# Side-chain replacements in an antibody Fv designed against ribonuclease VapC

The target is ribonuclease VapC from Sphingobacteriaceae, and the sequence used may represent one domain of it. The binding site spans helices and adjoining loops, with charged and polar side chains lying beside a group of hydrophobic ones.

Target sequence: MNIILVDTSVWVNFFKGNSTRSSLHLKQSLSNTLVATCPTIVQEVLQGVRLDQDFAKIKSMFDETMQLREDQYQLSIESAILYRKLRSVGVTIRKPNDCLIATYAIKNNLAVLHDDKDFDFIAANSELRIVKP

Starting antibody Fv: VH: EVQLVQSGAEVKKPGESLKISCKGSGYDFATFRIGWVRQMPGKGLEWMGIIDNMLDDIRYSPSFQGQVTISADKSITTAYLQWSSLKASDTAMYYCARYRLSNEKTTLYWGQGTLVTVSS VL: DIVMTQTPLSSPVTLGQPASISCRSSQSRSDIELRMLLSWLQQRPGQPPRLLIYKASNRASGVPDRFSGSGAGTDFTLKISRVEAEDVGVYYCMQGLRTSWTFGGGTKVEIK

Co-folded model of the target and the binder:
């Protein structure tokens, strides 16, 4: 079993109880292995949580993930380069943070589990690997 | 101060039911897991199962699936281990342990144990 | 099924001398994952277990610096640099997932 980076889109579906192939894959992964997160994903998920008790529970779950840690300044530059490369070949990523998340995954040699088609476009045009649930 | 206090020692006969408890205090019970561990006299540690209070998920070791029931009552911060019909081979020390896996720090804190003796 | 294999089963040690305990996981996980999941426990006579080392090499709070853990791949080692009388007991390695635990068979450390 390999560690995977779980994108915000999957966490949101998981916590909302939306059964997607990816959210069901996450459920199994949480029982069988570590999953990874990064600061961008943690912020995107937690900032959308309304109730304090839910915030505490979700934060506790993220505390149990493999937290990816990179030099943020260098990572931001590499993410911008990725975004510009994709645009130069006609791929426009709607959420710039998806390039940042992809860069975390590439630098750590992890596949991304996602419910966001932009990651499929990034993977087709970069070293990013995706999980196919 | 974090505390896990287990119910007292039990002396039972084969065929009787039993429910032992593990009460936690000094931490947010809903954000940790409680695992149950058997230690037969003179033997090592055996994982029996675990309850994830955050996800309301219960997992059993294959050796204990169907042999015991694990539960919790969050309103009184207490986890339970129960048998419907005890056997002499259930004679052992039983521990509960509070668990959280973390990128920064894994925590694993043990209760004092409950000795269960099952004899005819 | 995961199996954690400990050696030796018994380690009689002269007071003040080092002790070394090995643990091997049957699982072929990444090095980072195995190190994140691996703990060492100490069980003194008549007491519950306590956490000694987590994440393969990090000492738990209150654990003396004579205890150290190391390892890579599937092989992990607990060392006691100078065994003291209070170190008598049984030591277990443990691989702990969120909802599944596996213990080694234990290593008894005793003073000879």
């Amino acid at each position: 079993m390999n560690i995977i980076l779980v994108d915000t889109s999957v966490w949101v579906n998981f916590f909302k109880g939306n059964s997607t192939r990816s959210s069901l894959h996450l459920k199994q992964s949480l029982s069988n292995t570590l999953v990874a997160t990064c600061p961008t994903i943690v912020q995107e998920v937690l900032q959308g949580v309304r109730l304090d008790q839910d915030f505490a529970k979700i934060k506790s779950m993220f505390d149990e993930t493999m937290q990816l840690r990179e030099d943020q300044y260098q990572l931001s530059i590499e993410s911008a380069i990725l975004y510009r490369k994709l645009r130069s070949v006609g791929v426009t990523i709607r959420k710039p943070n998806d390039c940042l998340i992809a860069t975390y995954a590439i630098k750590n040699n992890l596949a991304v589990l996602h419910d966001d088609k932009d990651f499929d476009f990034i993977a087709a045009n970069s070293e990013l690997r995706i999980v196919k649930p | 101060e974090v505390q896990l206090v287990q119910s007292g020692a039990e002396v039972k006969k084969p065929g009787e039911s039993l429910k032992i408890s593990c009460k936690g205090s000094g931490y947010d019970f809903a954000t940790f897991r409680i695992g149950w561990v058997r230690q037969m006299p003179g033997k090592g540690l055996e994982w029996m199962g675990i309850i994830d209070n955050m996800l309301d998920d219960i997992r059993y070791s294959p050796s204990f699936q169907g042999q015991v029931t694990i539960s919790a009552d969050k309103s009184i911060t207490t986890a339970y281990l129960q048998w419907s019909s005890l056997k002499a081979s259930d004679t052992a020390m039983y521990y509960c342990a509070r668990y959280r896996l973390s990128n920064e720090k894994t925590t694993l804190y043990w209760g004092q144990g409950t000795l269960v003796t099952v004899s005819s | 099924d995961i199996v954690m294999t400990q050696t030796p089963l018994s380690s009689p040690v002269t007071l003040g001398q080092p002790a070394s305990i090995s643990c091997r996981s049957s699982q072929s996980r990444s090095d980072i994952e195995l190190r994140m999941l691996l703990s060492w426990l100490q069980q003194r006579p008549g007491q519950p277990p306590r956490l000694l080392i987590y994440k393969a090499s990090n000492r738990a709070s209150g654990v003396p610096d004579r205890f150290s853990g190391s390892g890579a791949g599937t092989d992990f080692t607990l060392k006691i640099s100078r065994v003291e009388a209070e170190d008598v007991g049984v030591y277990y390695c443990m691989q702990g997932l969120r909802t599944s635990w596996t213990f080694g068979g234990g290593t008894k450390v005793e003073i000879k």

Binder residues are marked HC (heavy chain) or LC (light chain) and numbered sequentially along each chain. All structures and binding changes are computed from predicted interfaces, and none is measured.

In the starting model, HC Arg33 and LC Arg98 form salt bridges with target Glu64. The heavy-chain loops lie mainly along target Lys57 to Arg69, while the light-chain loops cover target Asn32, Thr33, Leu34 and Met66. Each variant is built on and compared with the template, meaning the best design so far.

## CDR-L1 and the surface around target Leu34

Replacing LC arginine 29 with serine leaves predicted affinity essentially unchanged. The arginine donates a hydrogen bond to the backbone of target Asn32, whereas the shorter serine makes no lasting contact. LC Glu33 and LC Met36 also lose their packing against target Leu34. These interactions appear dispensable here, and the starting design remains the template.

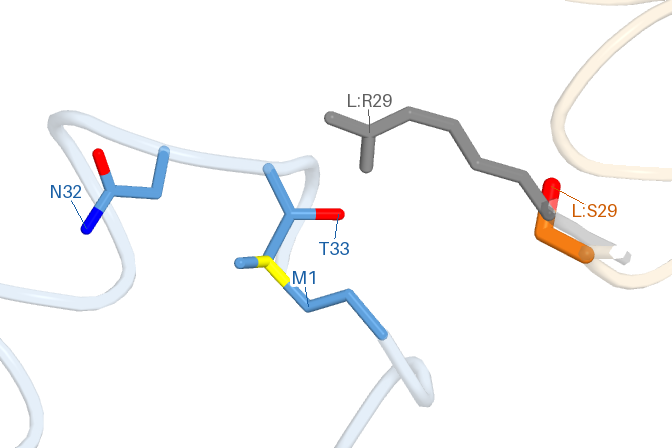
LC arginine 29 (gray) to serine (orange), with target Met1, Asn32 and Thr33 in blue. The close-ups each come from a single predicted structure, whose polar contacts are dashed; a bond that most other predictions lack is treated as absent in the text.

LC methionine 36 to arginine is predicted to have little effect on binding and is not kept. Methionine rests against target Leu34 and Met66. Arginine keeps the Leu34 contact and adds a hydrogen bond to the backbone of target Thr65, as does HC Asn103, but LC positions 32 and 36 both lose Met66. The new polar contacts may offset the lost packing.

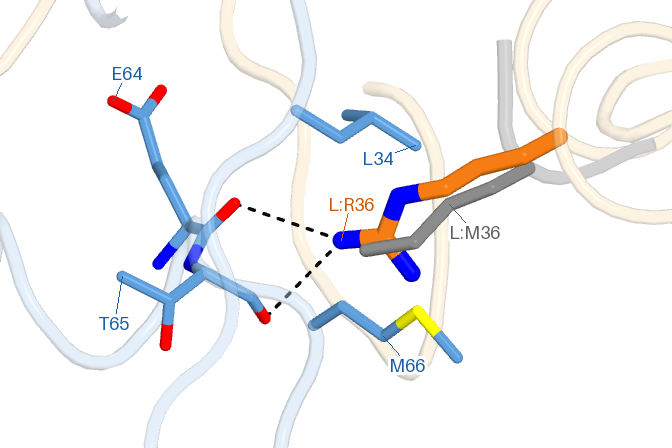
LC methionine 36 to arginine, with target Leu34, Glu64, Thr65 and Met66.

With LC glutamate 33 to aspartate, predicted affinity decreases. Glutamate lies against target Ile3 and Leu34 and forms hydrogen bonds with Thr33 and the Leu34 backbone. Aspartate has the same charge but is one methylene shorter, and it holds none of these contacts. Packing by HC Leu55, LC Ile32 and LC Leu97 also recedes. The result suggests that reach matters at this position.

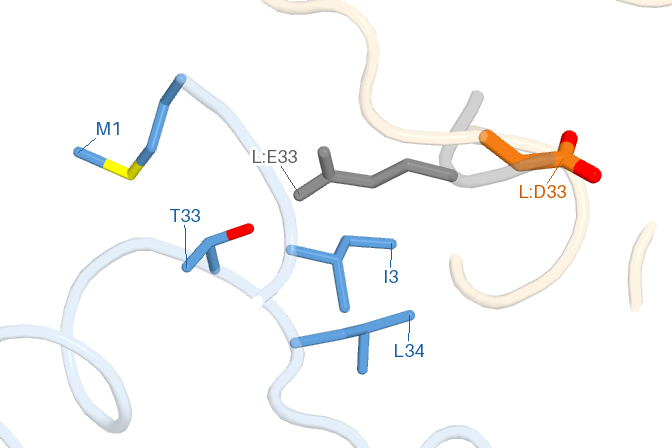
LC glutamate 33 to aspartate, beside target Met1, Ile3, Thr33 and Leu34.

A variant combining HC leucine 55 to lysine, HC leucine 101 to lysine and LC leucine 37 to valine is predicted to destabilize the complex severely. In the template, HC Leu55 contacts target Phe14 and Met61, and the other two leucines meet target Leu34. The variant cannot be placed reliably on the target. Bringing two charges to hydrophobic surfaces is a plausible cause, although no single replacement can be blamed.

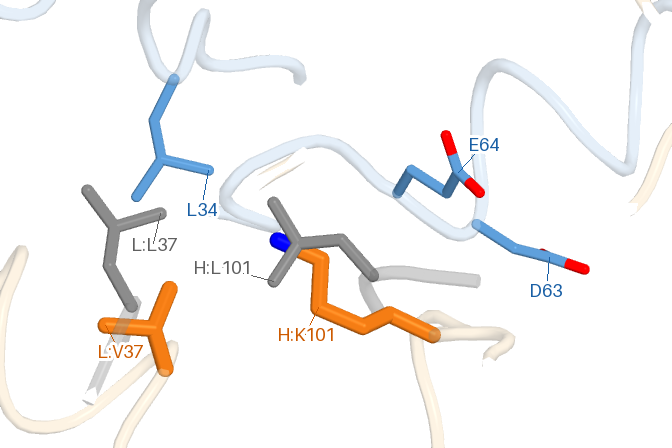
HC leucine 101 to lysine and LC leucine 37 to valine, with target Leu34, Asp63 and Glu64.

## The heavy chain along target Lys57 to Arg69

HC glutamate 104 to asparagine is predicted to boost binding, and this variant becomes the template. The glutamate forms a salt bridge with target Arg69, while asparagine has no persistent partner. Elsewhere, HC Ala30 now meets target Lys57, and HC Arg100 gains a hydrogen bond to the backbone of target Ser60. A salt bridge must repay the cost of desolvating its charges, and this one may be worth less than the adjusted fit.

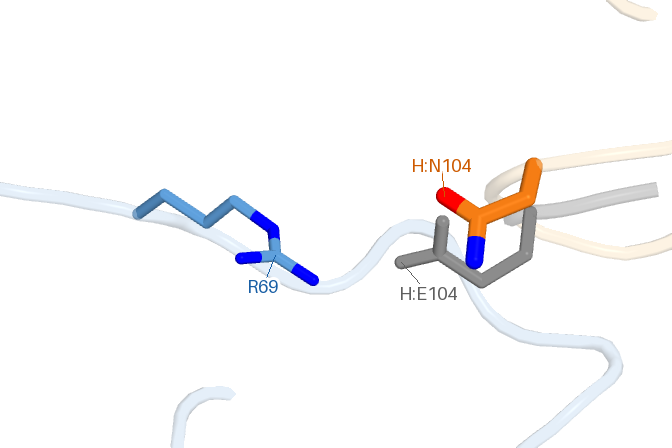
HC glutamate 104 to asparagine, with target Arg69.

When HC leucine 55 to serine, HC arginine 100 to serine and LC arginine 29 to tyrosine are made together, predicted affinity decreases sharply. In the current template, HC Leu55 sits against target Leu30 and LC Arg29 bonds to the backbone of target Asn32. HC Arg100 engages target Ser60, Asp63 and Glu64. No dependable binding geometry emerges for the variant, perhaps because several contacts are disturbed at once, and the individual effects cannot be separated.

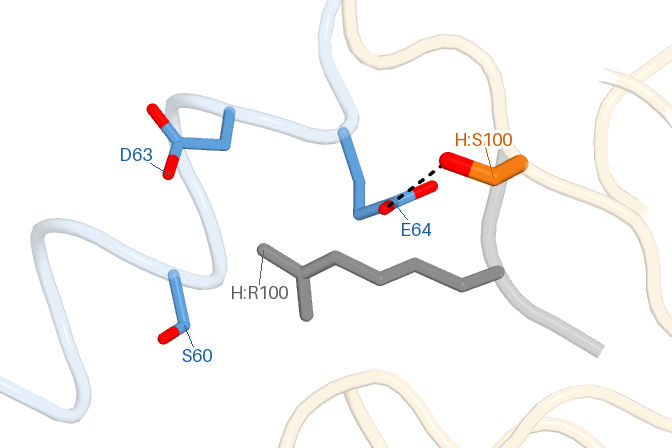
HC arginine 100 to serine, with target Ser60, Asp63 and Glu64.

HC alanine 30 to threonine makes no appreciable difference to predicted binding. The alanine, in CDR-H1, packs against target Lys57, which the branched threonine only grazes. This small contact seems to contribute little, and the template keeps alanine.

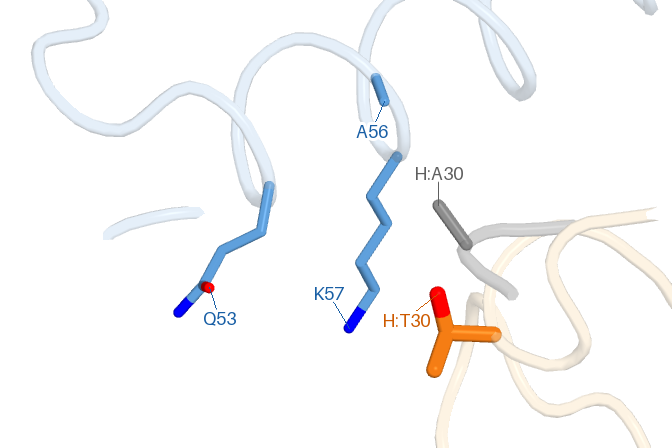
HC alanine 30 to threonine, near target Gln53, Ala56 and Lys57.

Changing HC arginine 100 to tyrosine leaves the predicted stability of the complex about the same. Tyrosine preserves the hydrogen bonds to target Ser60 and the packing against Ser60 and Glu64, and it exchanges the salt bridge with target Asp63 for a hydrogen bond and packing. HC Ala30 and HC Leu101 lose contact with target Lys57 and Leu34, respectively. A positive charge therefore appears unnecessary at this CDR-H3 position, though the template is unchanged.

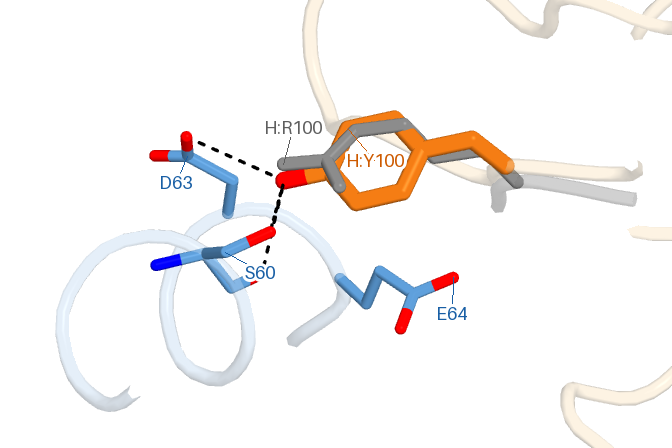
HC arginine 100 to tyrosine, with target Ser60, Asp63 and Glu64.

## Contacts with the target Asn32 loop and Glu64

LC leucine 97 to threonine is predicted to diminish binding. Both side chains contact target Asn32 from CDR-L3, and the only loss is the hydrogen bond between HC Arg100 and the backbone of target Ser60. The contacts do not clearly explain the result, although the larger, nonpolar leucine may cover the target loop better.

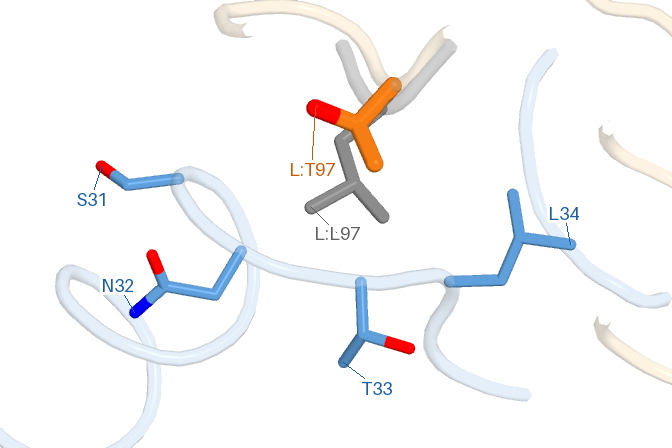
LC leucine 97 to threonine, with target Ser31, Asn32, Thr33 and Leu34.

HC arginine 33 to glycine produces a large decrease in predicted affinity. The replacement removes the CDR-H1 salt bridge to target Glu64, and the model no longer settles on a convincing complex. Because this is a single replacement, it points to HC Arg33 as an anchor, although the backbone flexibility of glycine may add to the loss.

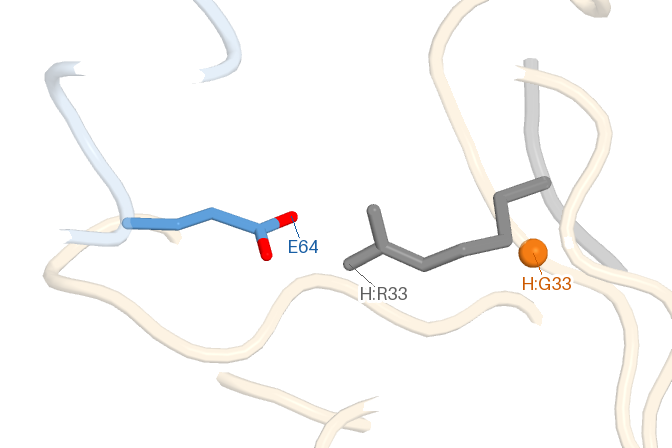
HC arginine 33 to glycine, with target Glu64.

Predicted affinity holds steady with LC glutamate 33 to isoleucine, which is not carried forward. Isoleucine stays against target Ile3 but gives up the Leu34 contact and the hydrogen bond to target Thr33. Read alongside the aspartate variant, this suggests that enough bulk to reach target Ile3 matters more than a negative charge.

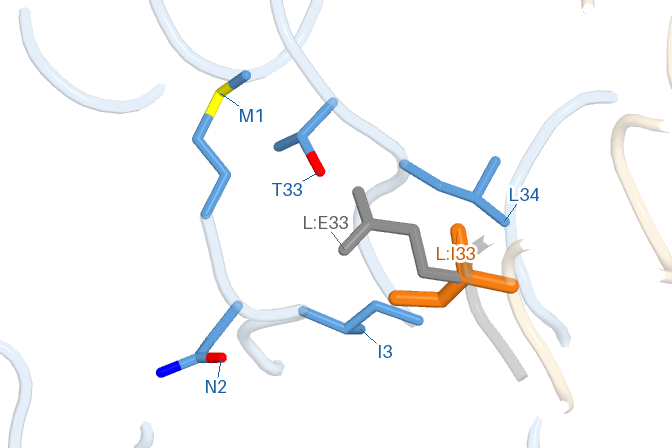
LC glutamate 33 to isoleucine, with target Met1, Ile3, Thr33 and Leu34.

## The CDR-H2 side of the interface

HC aspartate 57 to tyrosine is predicted neither to stabilize nor to destabilize the complex. Neither residue maintains contact with the target, which probably explains why so large a change in size and charge is tolerated. The template retains aspartate.

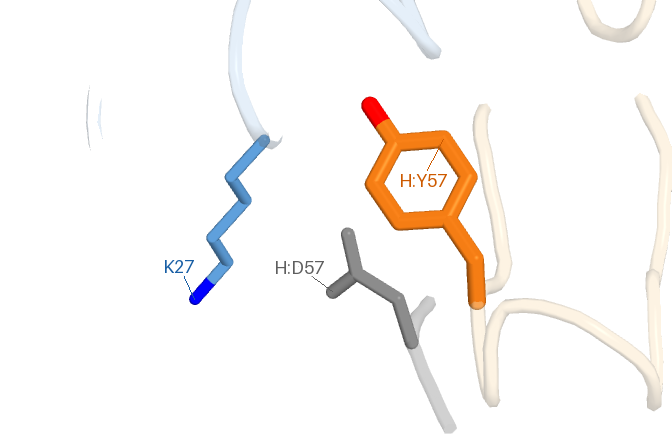
HC aspartate 57 to tyrosine, with target Lys27.

Replacement of HC arginine 59 with phenylalanine is predicted to destabilize the complex. Both side chains merely brush target Ser31. LC Thr99 gains packing against that serine, but HC Met54 loses target Met61 and LC Met36 loses target Met66. The penalty may thus be indirect, arising from a shift that loosens hydrophobic contacts in both chains.

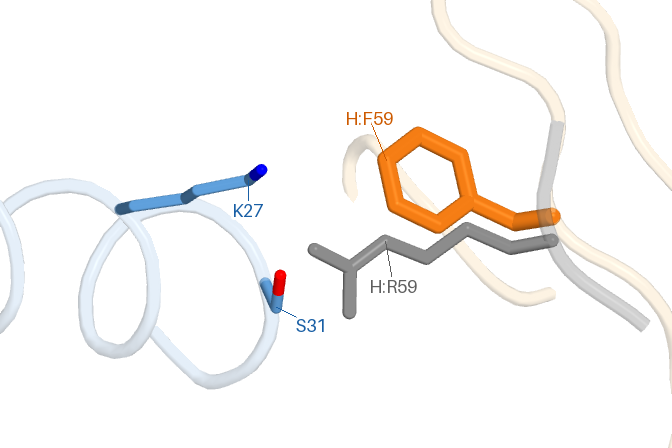
HC arginine 59 to phenylalanine, with target Lys27 and Ser31.

With HC asparagine 53 to threonine, predicted binding stays level and the template stands. The asparagine makes glancing contact with target Lys57 and the threonine has no regular partner, while HC Thr31 gains a hydrogen bond to target Ser60. These differences appear to be minor or to cancel.

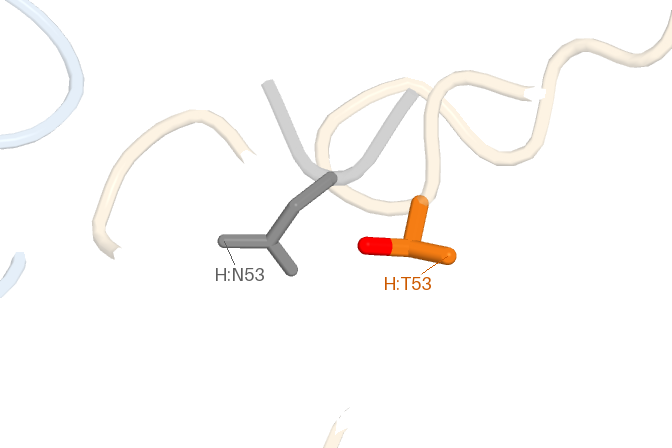
HC asparagine 53 to threonine, with no target residue near enough to be drawn.

## CDR-H3 opposite target Ser60, Asp63 and Glu64

For HC arginine 100 to leucine, predicted affinity increases, making this variant the template. Leucine gives up the hydrogen bonds to target Ser60 and the salt bridge to Asp63, and only skims target Glu64. However, HC Leu101 shifts its packing from target Leu34 to Glu64, and LC Arg98 gains a hydrogen bond to the Glu64 backbone. The benefit may come from these neighbors, since the contacts of the new leucine do not account for it.

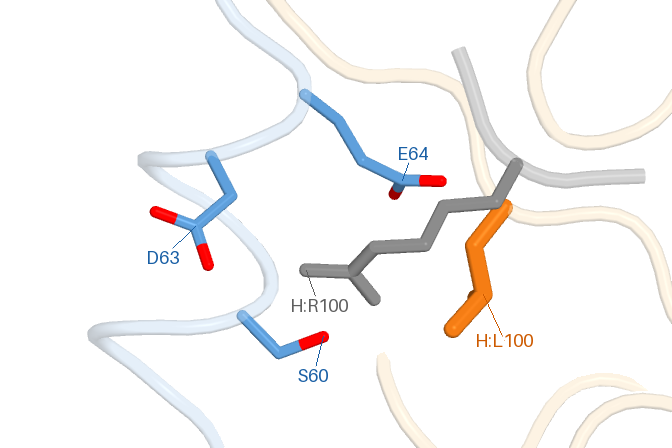
HC arginine 100 to leucine, with target Ser60, Asp63 and Glu64.

HC serine 102 to lysine is predicted to diminish binding. Serine lightly touches target Asp63, and lysine forms no stable contact despite carrying the opposite charge to that aspartate. The contacts leave the decrease unexplained, but they show that a nearby acid does not guarantee a salt bridge.

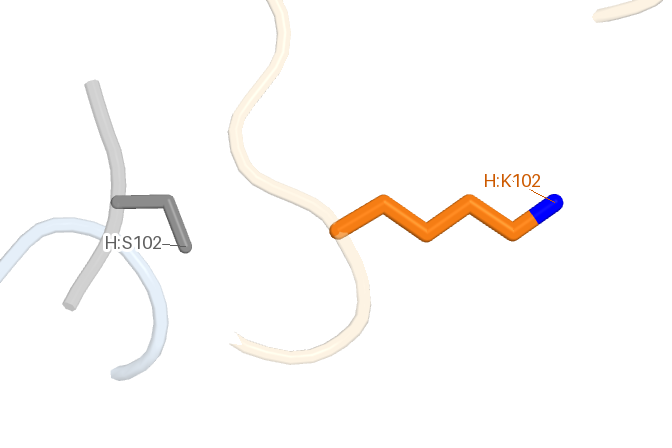
HC serine 102 to lysine, with the old binder overlaid on the new pose and no target residue near enough to be drawn.

Together, HC leucine 100 to arginine, HC leucine 101 to valine and LC aspartate 31 to proline are predicted to stabilize the complex, and all three are kept. The restored arginine regains its hydrogen bonds to target Ser60 and now forms its salt bridge with target Glu64. HC Val101 only grazes target Asp63 and Glu64, losing the packing and backbone hydrogen bond that leucine makes with Glu64, and LC Arg98 loses its bond to that backbone too.

LC position 31 has no sustained target contact before or after. Nearby, LC Arg29 gains a hydrogen bond to target Asn32, and LC Glu33 trades its hydrogen bond with target Thr33 for packing. HC Asn53 also gains a backbone hydrogen bond with target Lys57. Valine and proline both restrict backbone conformation and may shape their loops favorably, but no replacement can be credited alone.

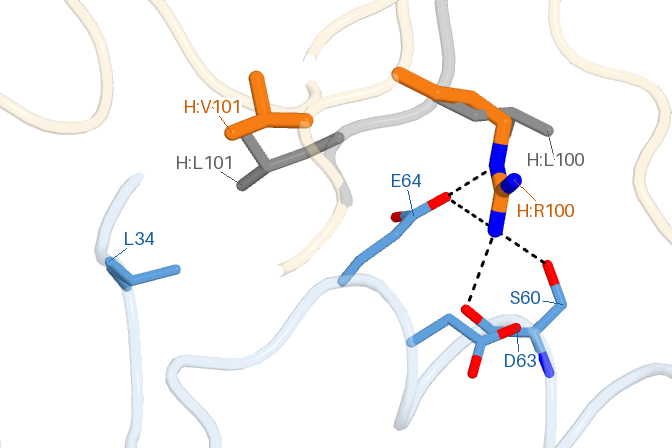
HC leucine 100 to arginine and HC leucine 101 to valine, with target Leu34, Ser60, Asp63 and Glu64.

## The interface as a whole

This triple variant is the best design overall, with predicted affinity far above that of the starting Fv. Because HC position 100 returns to arginine, the net replacements are HC leucine 101 to valine, HC glutamate 104 to asparagine and LC aspartate 31 to proline.

Final antibody Fv: VH: EVQLVQSGAEVKKPGESLKISCKGSGYDFATFRIGWVRQMPGKGLEWMGIIDNMLDDIRYSPSFQGQVTISADKSITTAYLQWSSLKASDTAMYYCARYRVSNNKTTLYWGQGTLVTVSS VL: DIVMTQTPLSSPVTLGQPASISCRSSQSRSPIELRMLLSWLQQRPGQPPRLLIYKASNRASGVPDRFSGSGAGTDFTLKISRVEAEDVGVYYCMQGLRTSWTFGGGTKVEIK

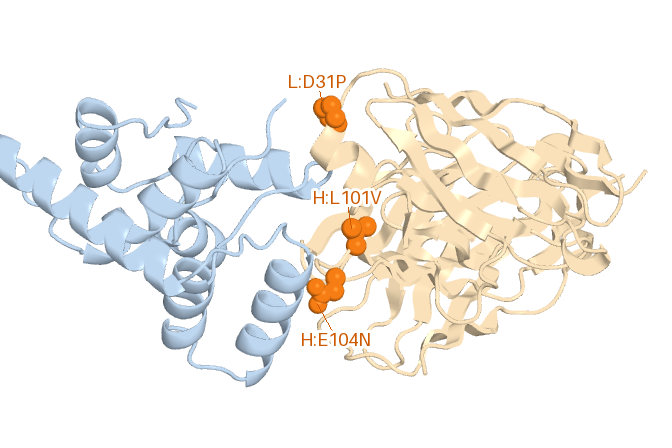
The final complex, with the target in pale blue, the binder in pale orange and side chains that differ from the start as orange spheres.

The predictions favor a binder that surrounds target Glu64 with positive charge. Arginine at HC 33 has the strongest support, and LC Arg98 and HC Arg100 join it in the final model. HC 100 is more permissive, since tyrosine is neutral and leucine is favorable in one background. Asparagine is preferred to glutamate at HC 104, while HC Val101 and LC Pro31 are supported only in combination.

Around target Ile3, Asn32 and Leu34, the predictions favor side chains large enough to pack, namely glutamate or isoleucine at LC 33 and leucine at LC 97. HC Met54, HC Leu55, LC Ile32 and LC Met36 supply further nonpolar contacts, although LC 36 also accepts arginine. The predictions disfavor glycine at HC 33, aspartate at LC 33, threonine at LC 97, phenylalanine at HC 59 and lysine at HC 102, as well as both combinations that make HC 55 polar while altering CDR-H3 and CDR-L1.